Student: Which surface of the target, a 4Fe-4S Mo/W bis-MGD-type domain-containing protein from the Terrabacteria group, does this nanobody cover?

The target sequence is: MSSNERKVTCLVCPRGCIMTVTSDLKVSGNFCARGIPYALQEVKEPKRNLTYVVKVAGKETPLPVRTDEMIAKHLIPEVVKILRQTVVQAPVAFNAVIIENVLGTGVNIISSAELK

The starting nanobody is: QVQLVETGGGLVQPGGSLRLSCTASGFTFYHHMMNWVRQAPGKGLEWLSRINSLGDKIKYADSVKGRFTISRDNAKNTLYLQMNSLQPDDTAVYFCARSPQYTIYSSLSFDSWGQGTQVTVSS

Folding the sequences together gives this model.
């Protein structure tokens, strides 16, 4: 495998095709046509869901949070820095928005639990 | 120091096209949603378009949808507005505007502005 090729596992369906993307953005190994745009996006701008926790004022148990959409992988370290410094106050509803438009992405950080 | 500098304005005939640029400095450009806003003579500010930090979430005002295209080049710290099918009522000063990196308990839409570039559409 040359250094100018990347392997990408397709997550469009449970089949999990292992695809190859060349440096000139040619895709092979996909079973269906949907694999091509998926592989190109993954090579270009990989995205992930993020789950984490934030501090709760006056309590030892932290509040679990998550992104409401996938976020660019390369931004995750900076999002974690923001989350490590975030403190919320009870009560917090399930799915309440904690942080809007994190790092200009249009993605929000929302609560994964109800906090009374 | 945060700076936003718009260029590319000028005089153009109706039906013509212009490409505006906004060069950003003094901040981490790819951490901010960016916007285009205009002010026509004697009128208030009109929001035109926004583009998220990655460039994959874009919104337009109805008045420019289909004619204007926003884009960004994060490697060059530059925001663009391609304006096609220009008409006299597109005459305005065009500004780029930066949104905050995120908000908590706030609705601030823009936290920095450029000086603007004049676009004039006339015969």
């Amino acid at each position: 495998m040359s250094s100018n090729e990347r392997k990408v596992t397709c997550l469009v369906c449970p089949r999990g095709c292992i695809m190859t993307v060349t440096s000139d953005l040619k895709v092979s190994g996909n079973f269906c046509a949907r694999g091509i745009p998926y592989a190109l996006q993954e090579v270009k701008e990989p995205k992930r869901n993020l789950t984490y926790v934030v501090k709760v004022a006056g309590k030892e148990t932290p509040l679990p949070v998550r992104t409401d959409e996938m976020i660019a992988k390369h931004l995750i370290p900076e999002v974690v820095k923001i989350l490590r410094q975030t403190v919320v106050q009870a009560p917090v509803a399930f799915n309440a928005v904690i942080i809007e438009n994190v790092l200009g992405t249009g993605v929000n950080i929302i609560s994964s639990a109800e906090l009374k | 120091q945060v700076q936003l500098v718009e260029t590319g304005g000028g005089l153009v005939q109706p039906g013509g096209s212009l490409r505006l640029s906004c060069t950003a400095s003094g901040f981490t450009f790819y951490h901010h949603m960016m916007n285009w806003v205009r002010q026509a003579p004697g009128k208030g500010l009109e929001w035109l378009s926004r583009i998220n930090s990655l460039g994959d979430k874009i919104k337009y005002a109805d008045s420019v949808k289909g004619r204007f295209t926003i884009s960004r080049d994060n490697a060059k710290n530059t925001l663009y507005l391609q304006m096609n099918s220009l008409q006299p009522d597109d005459t305005a000063v065009y500004f780029c505007a930066r949104s905050p990196q995120y908000t908590i308990y706030s609705s601030l839409s823009f936290d920095s502005w450029g000086q603007g570039t004049q676009v004039t559409v006339s015969s």

Tutor: It covers a strand and loop running from Ile98 to Gly106, the helical residues His74, Leu75 and Ile82, and charged loop residues Glu45, Lys47 and Glu69. Numbering is sequential along each chain, without an antibody scheme. All structures and binding effects here are computed, not measured. Each variant is compared with the reference, the best design so far.

Student: What does Y30V/D56T do to the nanobody?

Tutor: Predicted affinity falls sharply. In the reference, Tyr30 in CDR1 rests against target His74 and Leu75, while Asp56 in CDR2 forms a salt bridge with target Lys47. Valine has less reach and threonine no charge, so both contacts may suffer, but the variant has no reliable pose to confirm this.

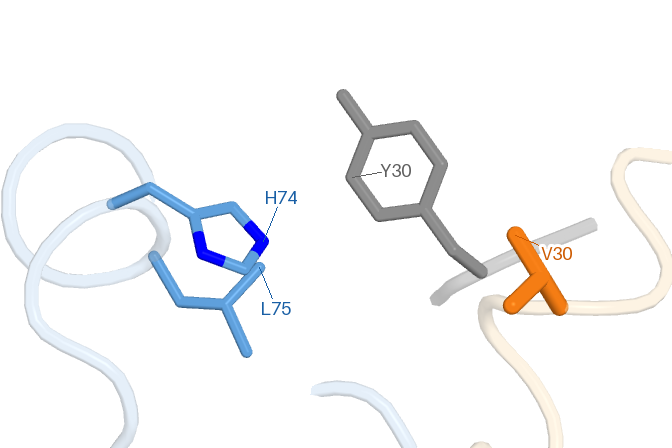
Y30V is shown beside target His74 and Leu75, with the old side chain gray, the new one orange and target residues blue. Only one of the repeated predictions is pictured each time, with dashes for its possible hydrogen bonds; the description keeps to bonds found in a majority of the models.

Student: And Y30A/D56T?

Tutor: Predicted binding is again much weaker, and the binder's placement is uncertain. Alanine offers even less surface to target His74 and Leu75. Since both variants share D56T, the lost ring cannot be separated from the lost charge.

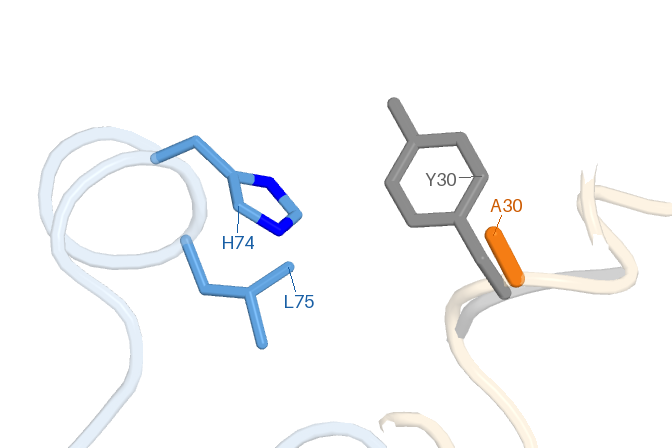
Y30A is laid onto the reference pose beside target His74 and Leu75.

Student: What about Y30M/T103V?

Tutor: The predicted effect is negative. Thr103 in CDR3 hydrogen-bonds to target Glu100, both between backbones and to the side chain. Valine has a similar shape but no hydroxyl, and methionine at binder position 30 lacks the flat ring. Either could matter, though no dependable pose emerges.

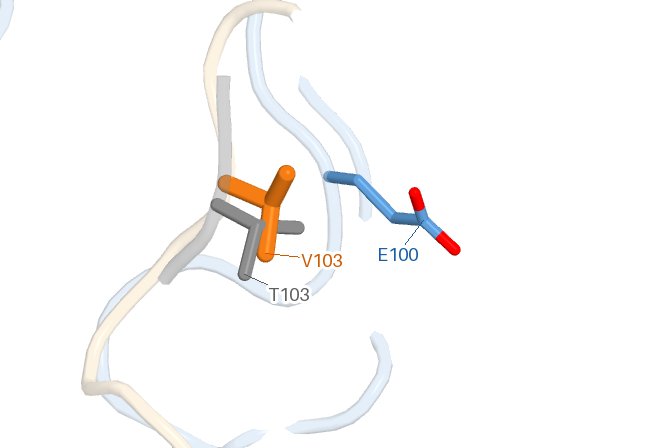
T103V is shown with target Glu100.

Student: How does H31Y/S53N fare?

Tutor: Predicted affinity rises, and this becomes the reference. In CDR1, Tyr31 keeps histidine's packing against target Leu103 and its backbone bond to Gly104, and also reaches Leu75. In CDR2, Asn53 gives up serine's side-chain bonds to the target backbone, retains the other Gly104 contacts and adds packing against Thr105.

Elsewhere, binder Tyr30 gains a hydrogen bond to target His74, and binder Lys57 trades its bond to target Gly106 for packing. Binder Met33 and Leu54 lose contact with target Gly104 and Ala72, respectively. A larger ring spanning the leucines plausibly helps, but neither substitution is isolated.

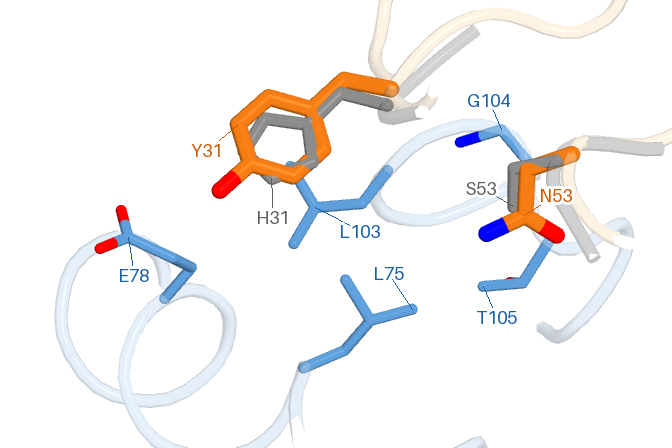
H31Y/S53N is shown with target Leu75, Glu78, Leu103, Gly104 and Thr105.

Student: What happens with K57P/Y105D?

Tutor: The modelled interface deteriorates badly, leaving no trustworthy pose. Proline cannot reproduce the salt bridge from Lys57 to target Glu69, and it constrains the CDR2 backbone. Tyr105 in CDR3 only grazes target Val87, Val88 and Gln89, but aspartate may be poorly suited to those valines.

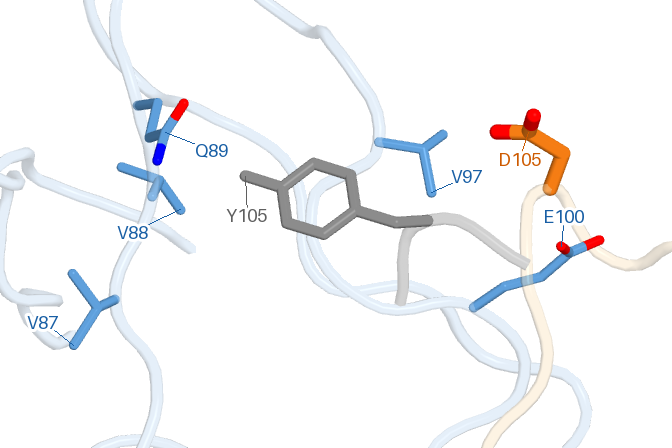
Y105D is laid onto the reference pose near target Val87, Val88 and Gln89.

Student: And D56W/T103I?

Tutor: Predicted affinity decreases greatly. Both substitutions put hydrophobic side chains where the reference meets target charges, at Lys47 and Glu100. Losing those polar partnerships is a reasonable explanation, although the new contacts cannot be assigned.

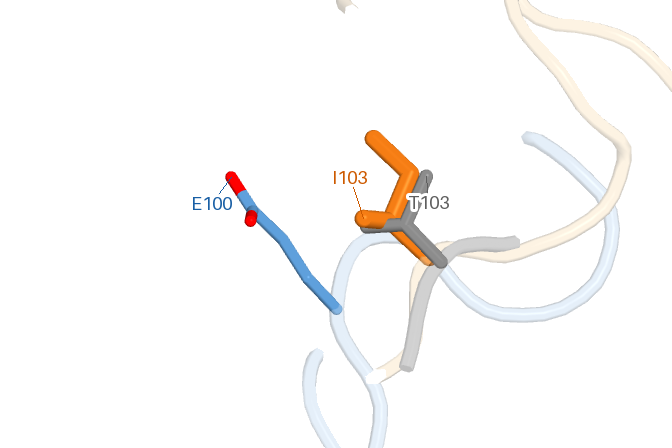
T103I is shown beside target Glu100.

Student: What comes of K57L/P100L?

Tutor: The predicted effect is strongly negative, with no settled binding position. Leucine at binder position 57 cannot pair with target Glu69. Pro100 in CDR3 hardly meets target Asn101, but its rigid ring may shape the loop. Both Lys57 replacements remove the charge, yet each comes with another substitution.

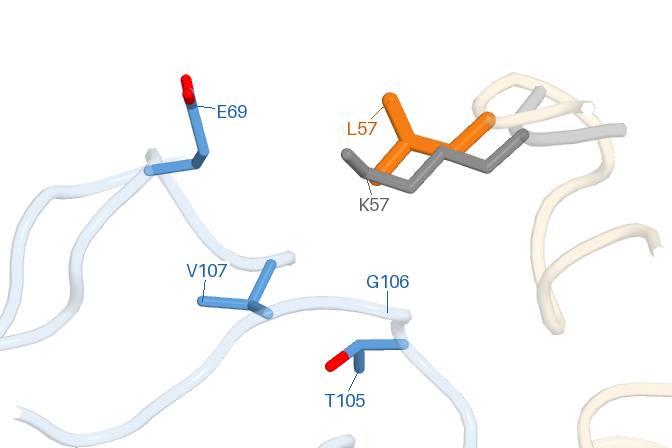
K57L is shown with target Glu69, Thr105, Gly106 and Val107.

Student: How about Y31H/Q101A?

Tutor: Predicted binding is weaker. Returning to histidine loses the contact with target Leu75. In CDR3, Ala101 keeps glutamine's backbone bonds to target Leu103 and Gly104, but no longer lies against Leu103. This suggests that covering the leucines adds something beyond backbone pairing.

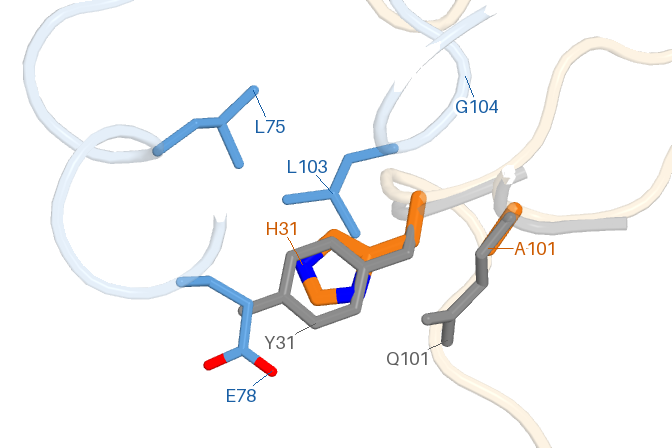
Y31H/Q101A is shown with target Leu75, Glu78, Leu103 and Gly104.

Student: What does M33H/T103H give?

Tutor: A large fall in predicted affinity. In the reference, Met33 of CDR1 sits against target Asn101, and binder Thr103 bonds to the adjacent target Glu100. Rigid histidine rings may fit poorly here, but the pose is too uncertain to show a clash.

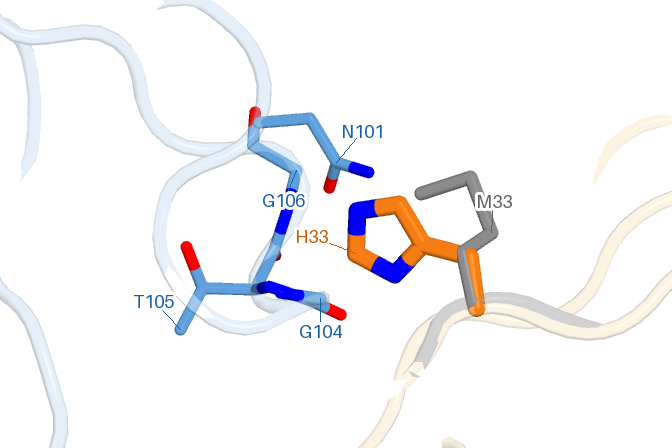
M33H is laid onto the reference pose near target Asn101, Gly104, Thr105 and Gly106.

Student: And S107K/F110I?

Tutor: The modelled interface improves, and both substitutions enter the reference. Neither original CDR3 residue has a steady target contact. Lys107 now brushes target Glu100, Ile110 still has no lasting contact, and binder Pro100 gains a backbone hydrogen bond to target Asn101. Charge attraction or a shift in the loop might contribute, but the direct contacts explain little.

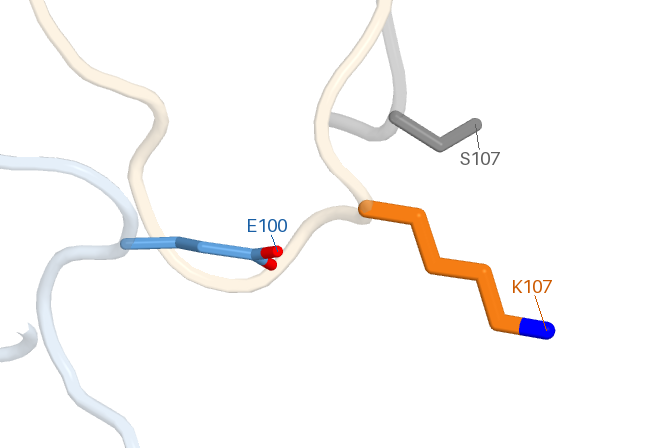
S107K is shown beside target Glu100.

Student: What is the effect of L54D/Y102F?

Tutor: Predicted affinity is about unchanged, so the reference stays. In CDR3, Phe102 lies against target Ile82 and Ile99 just as tyrosine does, suggesting that the hydroxyl is dispensable. In CDR2, Asp54 replaces leucine's packing against target Glu45 with a nearby like charge, and binder Gln101 loses its packing against target Leu103. Those changes look unfavorable, so they may be minor or offset.

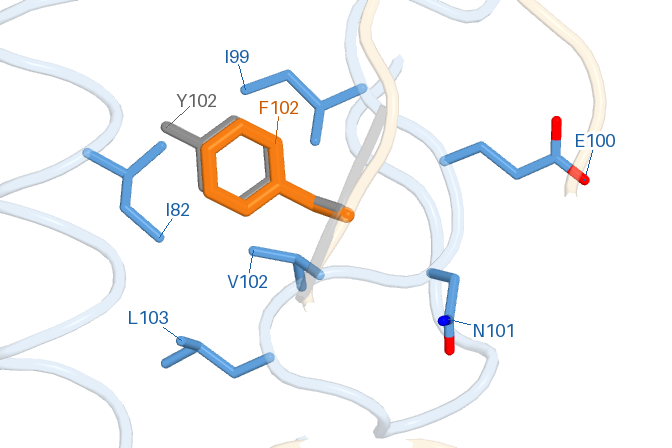
Y102F is shown with target Ile82 and Ile99 through Leu103.

Student: What about Y30L/M33N?

Tutor: Predicted affinity falls steeply, and the binder cannot be placed reliably. Leucine cannot supply tyrosine's side-chain hydrogen bond to target His74, while asparagine is shorter and more polar than the methionine against target Asn101. Every replacement of binder Tyr30 accompanies a decline, though none is made alone.

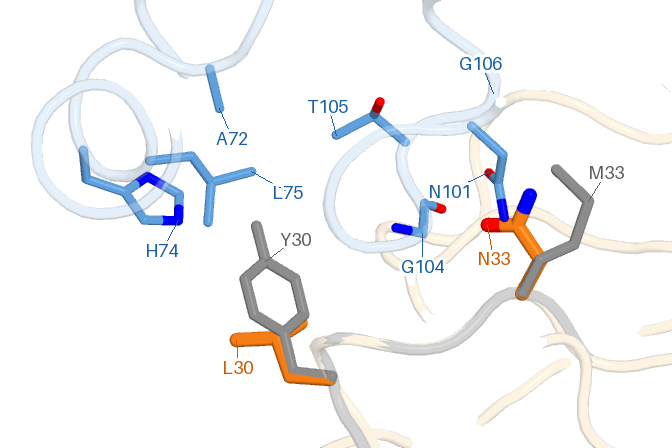
Y30L/M33N is laid onto the reference pose near target His74, Leu75, Asn101 and Gly104.

Student: And Y105G/S106G?

Tutor: The predicted effect is roughly neutral, and the reference is kept. Binder Tyr105 now has packing and a backbone bond with target Ile98, whereas glycine only skims it. Binder position 106 lightly touches target Glu100 either way. The contacts do not explain why losing the ring costs so little.

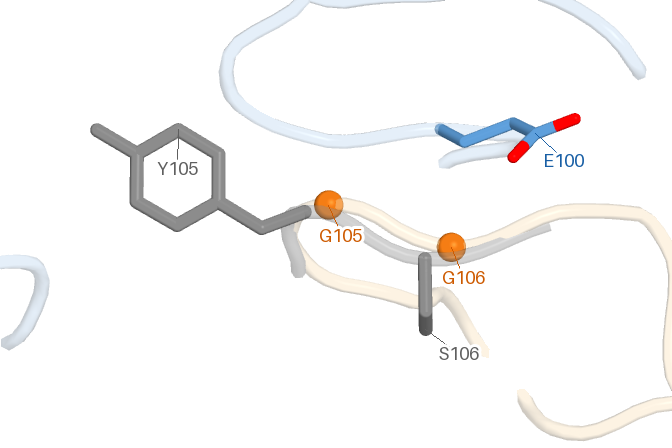
Y105G/S106G is shown near target Glu100, with the old binder laid onto the new pose.

Student: How does Y31I/Q101Y turn out?

Tutor: Predicted binding is far weaker. Binder Tyr31 and Gln101 both touch target Leu103 and bond to the backbone of Gly104. A branched isoleucine and a bulky tyrosine may disturb this shared site, although there is no credible pose to inspect.

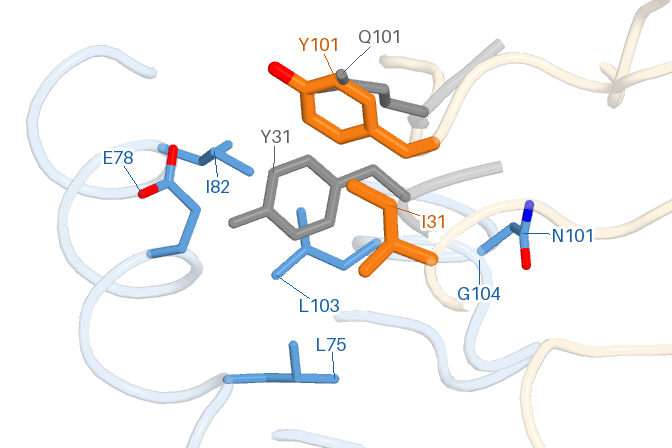
Y31I/Q101Y is shown with target Leu75, Ile82, Leu103 and Gly104.

Student: What follows from M33T/D56Y?

Tutor: Predicted affinity decreases. Thr33 exchanges methionine's packing for hydrogen bonds to target Asn101 and the Gly104 backbone. Tyr56 touches and hydrogen-bonds to target Lys47, but the salt bridge is gone, as is the bond from binder Pro100 to target Asn101. The new bonds apparently fail to repay those losses, perhaps because polar groups must shed water to form them.

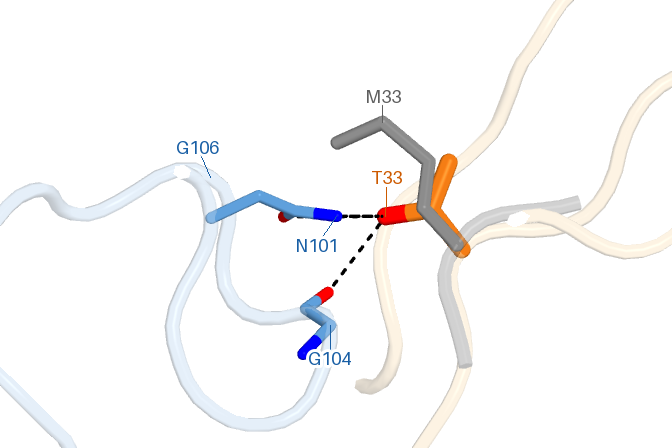
M33T is shown with target Asn101, Gly104 and Gly106.

Student: And Q101V/T103K?

Tutor: The modelled interface deteriorates greatly. Both positions keep their backbone bonds, but Val101 loses the packing against target Leu103, and binder Pro100 loses its bond to target Asn101. Lys103 forms no salt bridge with target Glu100, so neighboring opposite charges do not guarantee a pair.

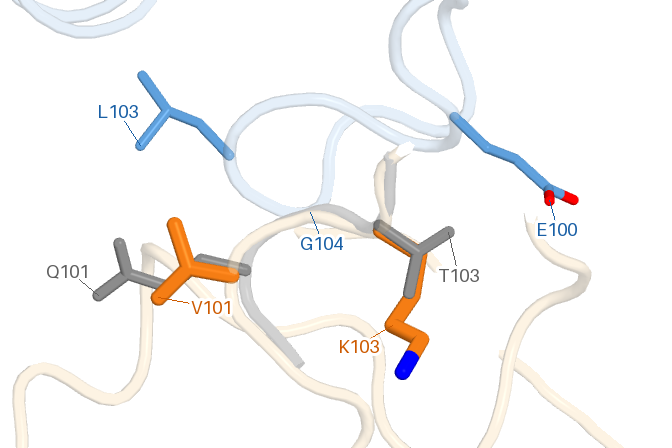
Q101V/T103K is shown with target Glu100, Leu103 and Gly104.

Student: What does Q101P/L108S do?

Tutor: Its predicted effect is negative. Pro101 retains backbone bonding with the target loop but not the packing against Leu103. In CDR3, Leu108 rests on target Asn101, while serine finds no steady partner. The bond from binder Pro100 also disappears, so several losses could contribute.

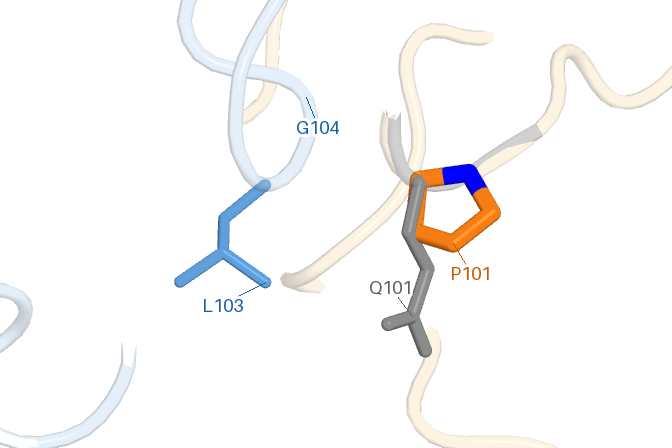
Q101P is shown with target Leu103 and Gly104.

Student: And S99L/L108S?

Tutor: Predicted affinity increases, making this the reference. Ser108 gives up leucine's contact with target Asn101 and hydrogen-bonds to Glu100 through both backbone and side chain. Leu99 in CDR3, like the serine it replaces, only grazes target Asn101, and binder Pro100 loses its bond to that residue.

Because L108S also appears in the preceding variant, its value seems to depend on its surroundings. Leu99 might position the loop, or keeping binder Gln101 might make the difference.

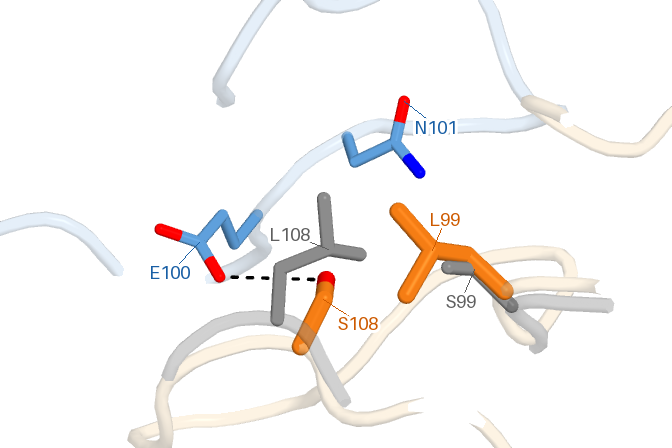
S99L/L108S is shown with target Glu100 and Asn101.

Student: Which design is best overall?

Tutor: The one carrying H31Y/S53N/S99L/S107K/L108S/F110I. Its predicted binding is far stronger than that of the starting design, with moderate confidence in the modelled interface.

Its sequence is: QVQLVETGGGLVQPGGSLRLSCTASGFTFYYHMMNWVRQAPGKGLEWLSRINNLGDKIKYADSVKGRFTISRDNAKNTLYLQMNSLQPDDTAVYFCARLPQYTIYSKSSIDSWGQGTQVTVSS

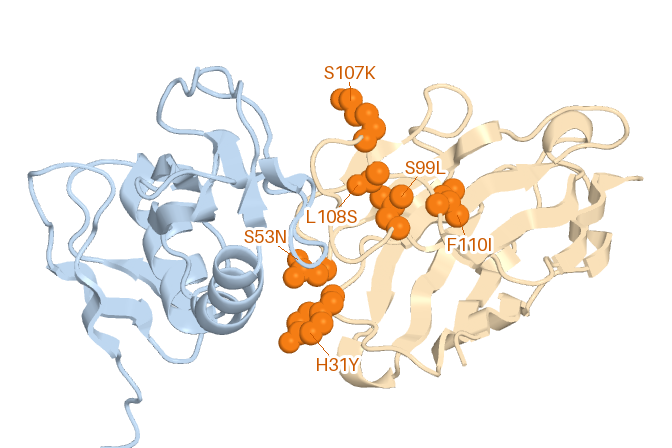
The whole final complex has the target in pale blue and the binder in pale orange, with side chains that differ from the start as orange spheres.

Student: What does this target want from a binder?

Tutor: The predictions favor backbone pairing with target Glu100, Leu103 and Gly104, supplied by binder positions 31, 53, 101 and 103, with side chains packed around it. Binder Tyr30 and Tyr31 cover target His74, Leu75 and Leu103, binder Gln101 also lies against Leu103, and an aromatic ring at binder position 102 meets target Ile82 and Ile99.

Around that center, they favor binder Asp56 and Lys57 opposite target Lys47 and Glu69, and a flexible Met33 against target Asn101. Small hydroxyl-bearing residues suit binder positions 103 and 108 near target Glu100, the latter in company with binder Leu99.

Binder positions 54, 105 and 106 appear more tolerant. The predictions argue against removing the CDR1 tyrosines, neutralizing the salt bridges, replacing Gln101 or enlarging Thr103, although each of these cautions rests on paired substitutions.